Mutations in a minibinder against a bacterial Ig domain-containing protein

The binder covered a surface of beta strands and neighbouring loops on a bacterial Ig domain-containing protein from Pseudomonas lalkuanensis. Much of this surface was made of serine, threonine and glycine, with valine and arginine side chains among them. Nothing here rests on measurement: all structures and outcomes were predicted.

Target sequence: MRTTGALGGLLTGIVGILVPSARRYDWGISGTTSRPAGNSIRVEVTSSAGVTPLGTATPAANGTWRVTVSNSSIAPSSNPGATARSAFGTVRTSPVVAQ

Starting binder, 94 residues: MSKLRKKVYQEFYDLFDLAQDNDMSSLDFFKKMLKALEKYKKEFNSEKYIKAVENFKKRIDKAEKNGDEYDEKALEKILELQSEVVDLAHELAQ

Predicted starting complex, target first:
């Protein structure tokens, strides 16, 4: 039996960007993974309603991934952040920066 | 939130977005990230940051010289080094 996934699926970088509009918000969460092949990235953000799923991404071969949600009703908390979880168990958290 | 912090976060986000939008090669992505990270050497004024950027650069140069741009293990190492520098940049931009 072989233990895999978590050891090789490093989540390397994450950047969260928040752009407010009238009553709606554009969320952009991007990052990298050191193991793009066979990986999936699940992203949650800290909203006014608590920890809220935002979406999933399949990394590109160059290691980049993104989850974008346009015109969302998900309102940021006072100090928003994003947590990304890879299919191989790696977890990273980053502030989300309001623009 | 400081202007520097917003600038650093926005620049990295834009680069990740650009790499996705253009189906950028791994090597081209690393080189663009390196160029962005080098801009902050003076402003951060951190020996740890400078060394981390140089280590990242060395590994990119090695991969380019050896034709390792499609070698998954080489790419994983470069992405790990990139993460180390990006983490330092986020910390120093606080």
């Amino acid at each position: 039996m072989r233990t895999t996934g978590a050891l090789g699926g490093l989540l390397t970088g994450i950047v969260g960007i928040l752009v407010p509009s009238a009553r709606r918000y554009d969320w952009g969460i991007s990052g990298t993974t050191s193991r793009p092949a066979g990986n999936s990235i699940r992203v949650e953000v800290t909203s006014s309603a608590g920890v809220t799923p935002l979406g999933t991404a399949t990394p590109a071969a160059n290691g980049t991934w993104r989850v974008t949600v346009s015109n969302s009703s998900i309102a940021p908390s006072s100090n928003p952040g994003a947590t990304a979880r890879s299919a191989f168990g790696t977890v990273r958290t980053s502030p989300v920066v309001a623009q | 939130m400081s202007k520097l912090r917003k600038k650093v976060y926005q620049e990295f986000y834009d680069l990740f977005d650009l790499a996705q939008d253009n189906d950028m090669s791994s090597l081209d992505f690393f080189k663009k990230m390196l160029k962005a990270l080098e801009k902050y050497k003076k402003e951060f004024n951190s020996e740890k940051y400078i060394k981390a950027v140089e280590n990242f650069k060395k590994r990119i140069d090695k991969a380019e010289k050896n034709g390792d741009e499609y070698d998954e293990k080489a790419l994983e190492k470069i992405l790990e080094l990139q993460s180390e520098v990006v983490d330092l940049a986020h910390e120093l931009a606080q």

At the start, the binder's first helix crossed the target from V97 and Q99, over the strand carrying S30, to T64 and R66. The following loop and helix 2 sat near target N62 and T32, and helix 4 reached target S34 and R92. Each round mutated the best design so far, called the reference, and was judged against it.

Round 1. F29R replaced a helix 2 phenylalanine that rested against target T32 and T64. The predicted affinity was severely compromised, and the starting design remained the reference. The variant could not be placed on the target with confidence. An aromatic ring can cover threonine methyl groups, whereas arginine probably brought a charge that was costly to bury there.

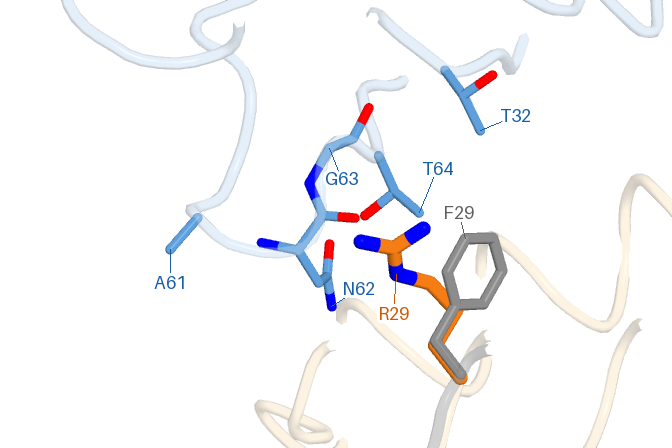
F29R is laid onto the earlier design's pose, with the old side chain gray, the new one orange and target residues, including T32, N62 and T64, blue. Only one of the repeated predictions is pictured each time, with dashes for its possible hydrogen bonds; the text goes by what most predictions agree on, which may be fewer bonds.

Round 2. Y13I changed a helix 1 tyrosine that lay over target G28 and S30. Following this mutation, the binder was expected to bind less tightly, and tyrosine stayed. The isoleucine met target T12 and I14 instead, while binder E72 gained a salt bridge to target R35. Glycine and serine leave a shallow patch on a strand, which a flat ring probably covered better than a short, branched side chain could.

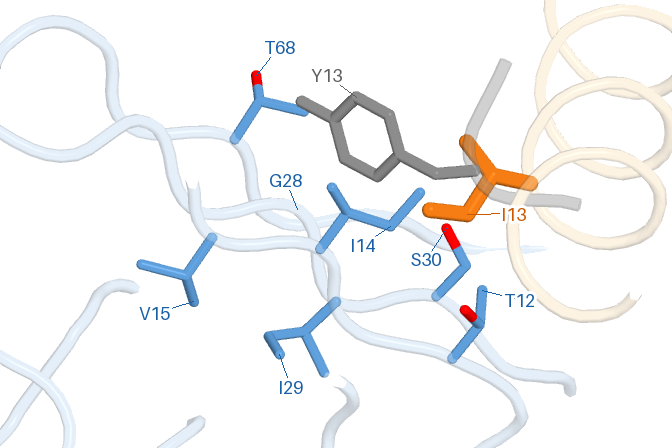
Y13I is shown with target T12, I14, G28 and S30.

Round 3. Y9M and A19E came together in helix 1, where Y9 touched target V97 and the A19 backbone formed a hydrogen bond to target N62. With this pair, the binder's modelled grip was far worse, and neither mutation was kept. No reliable bound arrangement emerged. Losing the ring or crowding the backbone bond with glutamate could each have been responsible.

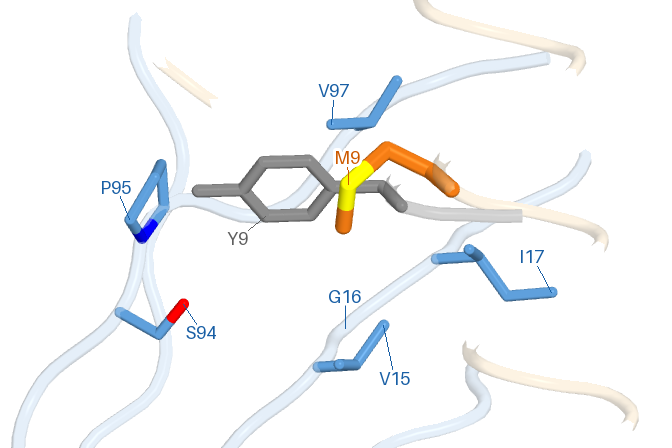
Y9M is shown with target V15, I17, P95 and V97.

Round 4. Q10R replaced a helix 1 glutamine that was hydrogen-bonded to Q99, the last residue of the target chain. Adding it was predicted to make binding tighter, and this variant became the reference. The arginine leaned against target Q99 without that hydrogen bond. Its positive charge may have suited the nearby chain end, but the contacts alone did not explain the gain.

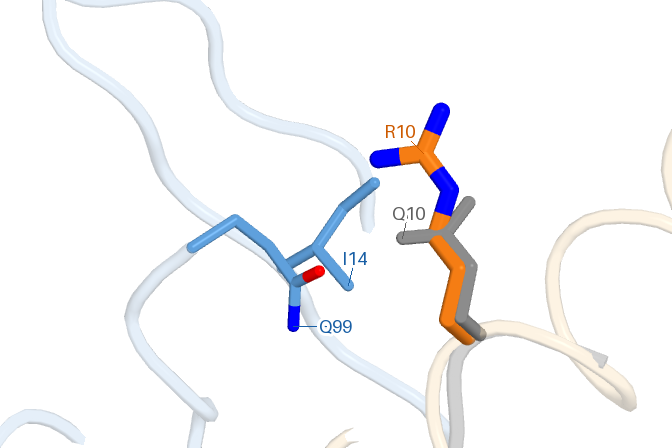
Q10R is shown near target I14 and Q99, with the old binder laid onto the new pose.

Round 5. F12L and F29L exchanged two phenylalanines for leucine: F12 in helix 1 had no stable target contact, while F29 met target T32 and T64. The computed effect on affinity was strongly detrimental, so the reference stood. L12 reached target V15, but L29 only grazed target T64, and binder S26 lost touch with target N62. Binder K6 gained a backbone hydrogen bond to target Q99, and binder Y9 met target P95. Thinner packing beneath helix 2 was a plausible cause, though the two mutations were not separated.

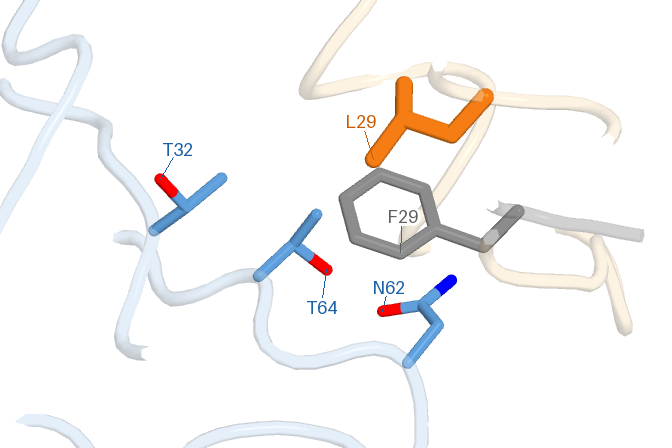
F29L is shown with target T32, N62 and T64.

Round 6. F12L was paired with V86F in helix 4; neither original residue had a lasting contact with the target. The predicted affinity improved, and both mutations joined Q10R in the reference. The binder shifted, with L12 against target V15 and F86 over target G13 and V15. Binder L75 reached target S34, and the backbones of binder K6 and L79 formed hydrogen bonds to target Q99 and T12, respectively. The pair probably built a hydrophobic cluster around target V15, although neither mutation could be credited alone.

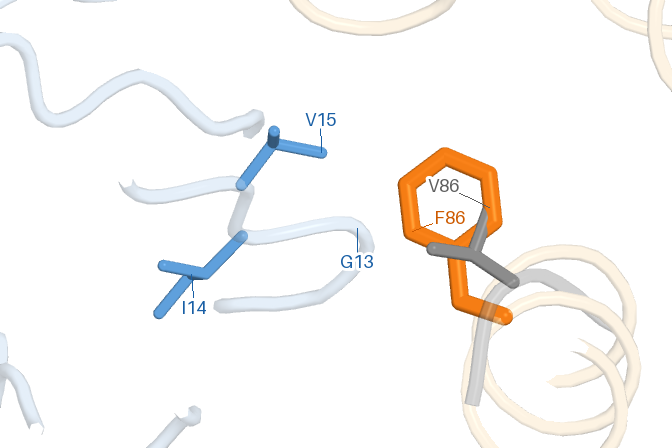
V86F is shown with target G13, I14 and V15, with the old binder laid onto the new pose.

Round 7. F29L was combined with E76Q, changing the ring over target T32 and T64 and a helix 4 glutamate beside target L10 and S34. Following these mutations, the binder was expected to bind much less tightly, and both were dropped. L29 only brushed target T64, and Q76 scarcely reached the glutamate's former partners. Binder Y9 lost target V15, and binder L79 lost its backbone bond to target T12. The resemblance to round 5 suggested that leucine was a poor substitute for the ring at 29, without clearing E76Q.

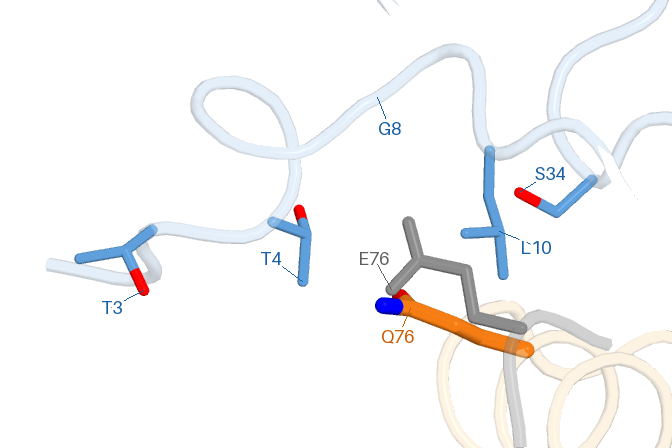
E76Q is shown with target G8, L10 and S34.

Round 8. D17S replaced a helix 1 aspartate that formed a salt bridge with target R66. With serine, the binder was predicted to grip the target about as well as before, and the reference kept aspartate. S17 made a hydrogen bond to target R66, as did binder Q20. These neutral bonds may have made up for the lost charge pair.

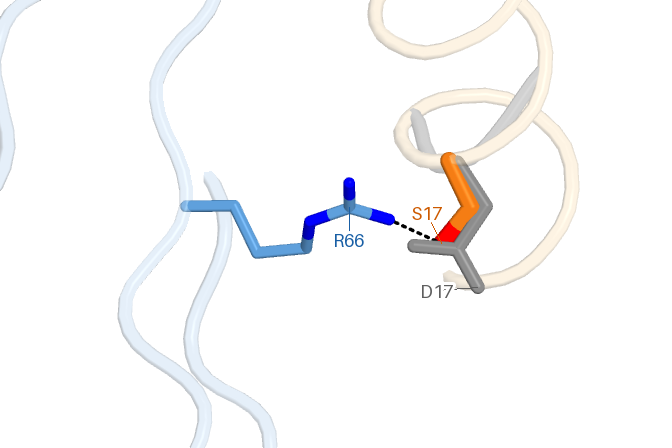
D17S is shown with target R66.

Round 9. F16N changed a helix 1 ring that spanned target V15, S30, G31, T32 and T64, while D23G changed a loop residue with no persistent target contact. Adding the pair weakened the computed binding, and it was not retained. N16 still met target S30 and T64 and formed a hydrogen bond to the target G31 backbone. The binder moved, so that its Y9 bonded to target S94 and its F86 reached target T12, but its R5, K6 and L12 lost their respective interactions with target V97, Q99 and V15. The new polar bonds apparently did not repay the lost nonpolar coverage, though glycine might also have loosened the loop.

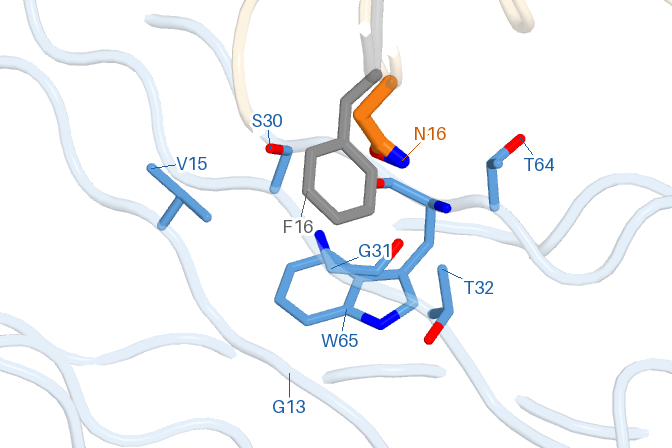
F16N is shown with target V15, S30, G31, T32 and T64.

Round 10. R5V replaced an arginine near the start of helix 1 that lay against target V97. The predicted effect on affinity was beneficial, and the mutation was carried into the reference. Valine kept that contact, while binder E72 gained target S34 and binder F16 lost target T32. A compact nonpolar residue may have matched the target valine better than a long charged one, but the contacts gave no clear explanation.

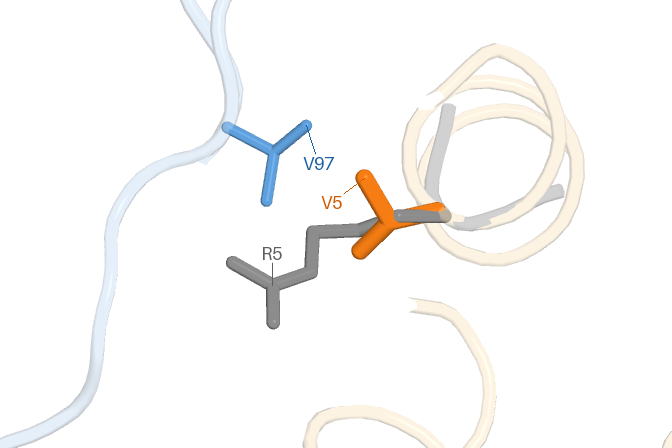
R5V is shown with target V97.

Round 11. F29W enlarged the helix 2 ring, which in this reference rested on target T64. The modelled affinity was badly compromised, and phenylalanine stayed. Tryptophan touched target T32 and T64, and binder F16 regained target T32. However, binder A19 lost its backbone bond to target N62, and binder E72 left target S34. Since smaller and charged replacements had also appeared in poor variants, the site seemed to suit phenylalanine's particular size and shape.

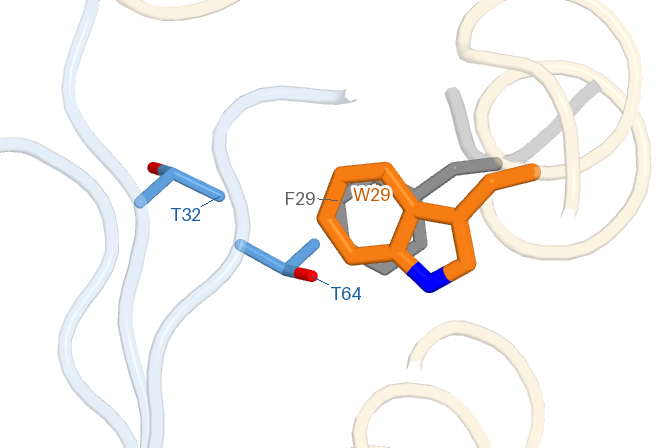
F29W is shown with target T32 and T64.

Round 12. Y13T and D87Q changed the tyrosine over target I17, G28 and S30 and a helix 4 aspartate salt-bridged to target R92. Following these mutations, the binder was expected to bind far less tightly, and the reference was unchanged. Binder T13 merely skimmed target L11, and Q87 found no steady partner. In the shifted pose, binder Y9 moved to target T12 and G13, and binder E72 bonded to target T3. Binder Y9 and L12 both left target V15, and binder K6 lost its bond to target Q99. As in round 2, a branched residue probably could not stand in for the ring, though the lost salt bridge may also have mattered.

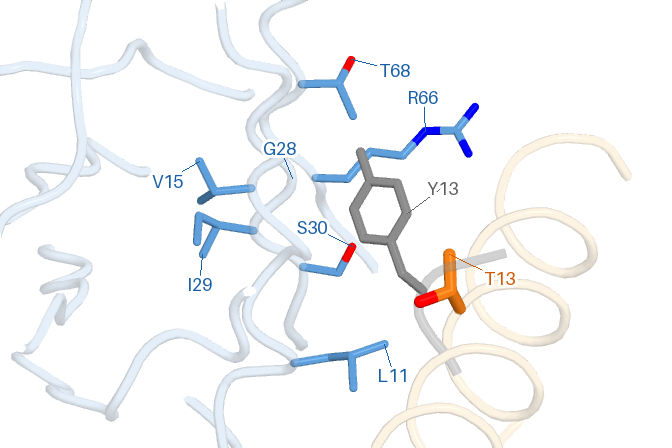
Y13T is shown with target L11, V15, G28 and S30.

Round 13. Q82L replaced a helix 4 glutamine in faint contact with target T12, G13 and T32. With leucine, the binder's predicted grip was worse, so it was set aside. L82 made no stable contact. Binder F16 regained target T32, but binder E72 and E76 lost target S34 and L10, respectively. Glutamine may have been better suited to this edge of hydroxyl and backbone groups.

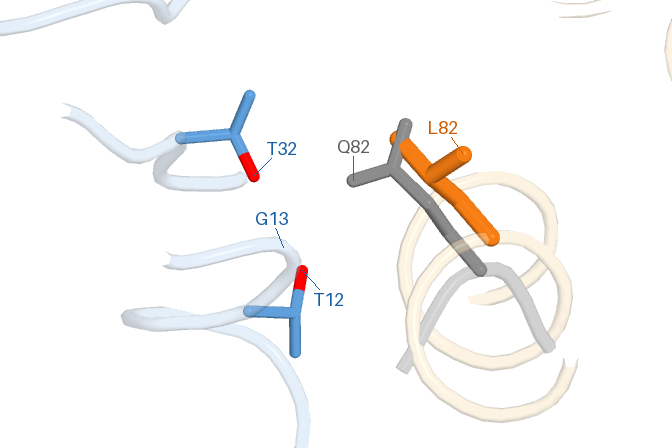
Q82L is shown with target T12, G13 and T32.

Round 14. Q20V came with E72R. Binder Q20 had lain along target T64, W65 and R66 and bonded to that arginine; binder E72, in helix 4, had touched target S34 and R35 and bonded to the target G9 backbone. Adding the pair was predicted to make binding weaker, and neither was kept. V20 preserved the packing without the hydrogen bond, while R72 lost the backbone bond and put a positive charge beside target R35. Charge repulsion and the missing hydrogen bonds were both plausible causes.

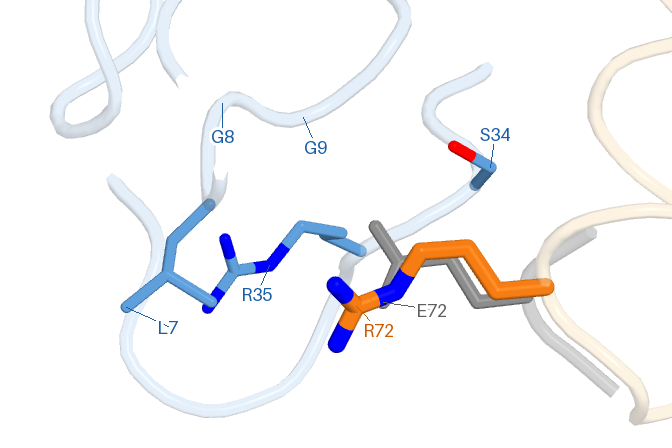
E72R is shown with target G9, S34 and R35.

Round 15. D17Y and L79M changed the aspartate paired with target R66 and a helix 4 leucine nestled among target T12, T32, T33 and S34. The expected effect on affinity was detrimental, and the reference stood. M79 kept the leucine's contacts, including the backbone bond to target T12, whereas Y17 rested on target R66 without a salt bridge. Binder F16 regained target T32, and binder E72 lost target R35. Because serine had been tolerated at 17, lost charge alone was an unlikely explanation; tyrosine's bulk, its lack of a replacement hydrogen bond or methionine's flexibility may have contributed.

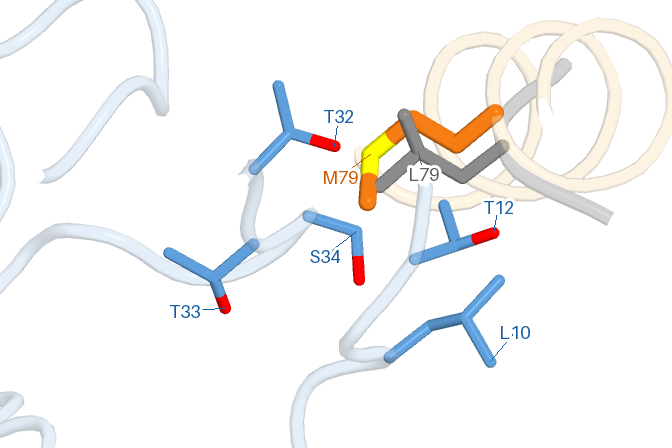
L79M is shown with target T12, T32, T33 and S34.

Round 16. R10Y and A19K replaced an arginine that by now only brushed target Q99 and the alanine whose backbone bonded to target N62. The predicted affinity was severely compromised, and both were discarded. The variant had no trustworthy pose from which to read contacts. Together with round 3, this hinted that position 19 disfavored long charged side chains, though it was never mutated alone.

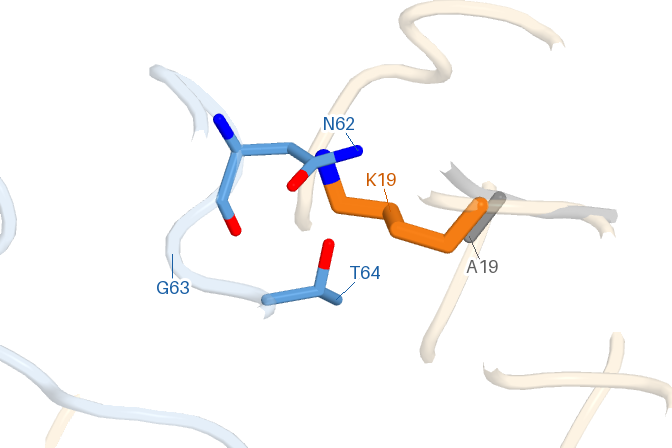
A19K is laid onto the earlier design's pose beside target N62, G63 and T64.

The best design overall was the reference established in round 10, carrying R5V, Q10R, F12L and V86F. It was predicted to bind far better than the starting design, and its interface was modelled with confidence.

Final binder: MSKLVKKVYRELYDLFDLAQDNDMSSLDFFKKMLKALEKYKKEFNSEKYIKAVENFKKRIDKAEKNGDEYDEKALEKILELQSEVFDLAHELAQ

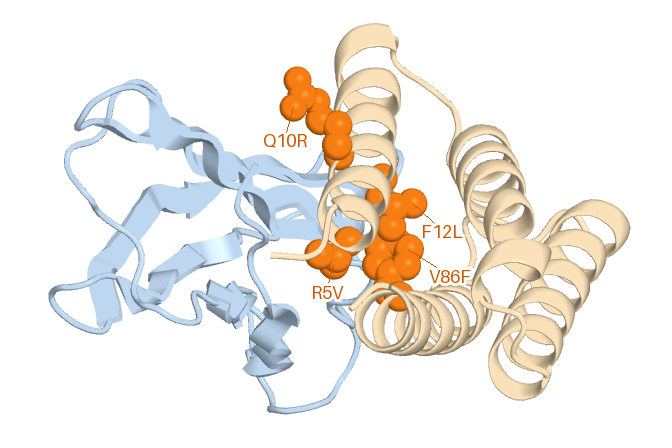
The whole final complex is shown with the target pale blue, the binder pale orange and the side chains that differ from the start as orange spheres.

The predictions favored a binder that laid aromatic rings over the target's small strand residues: Y13 over target G28 and S30, F16 over target S30 and G31, and F29 against target T64. Single mutations supported this at 13 and 29, while the evidence at 16 came from a pair. They also favored nonpolar cover for target V15, supplied by binder Y9, L12, F16 and F86, along with valine at 5 beside target V97 and arginine at 10 near target Q99.

Around that core, the favored design met the target's arginines with acidic or hydrogen-bonding groups: binder D17, Q20 and D21 at target R66, binder E72 at target R35, and binder D87 at target R92. Serine served about as well at 17. Binder A19 and L79 held backbone hydrogen bonds to target N62 and T12. The clearest things to avoid were arginine or tryptophan at 29, isoleucine at 13 and leucine at 82. With less certainty, since they appeared only in pairs, the predictions also argued against leucine at 29, small polar residues at 13 or 16, long charged residues at 19, and a positive charge facing target R35.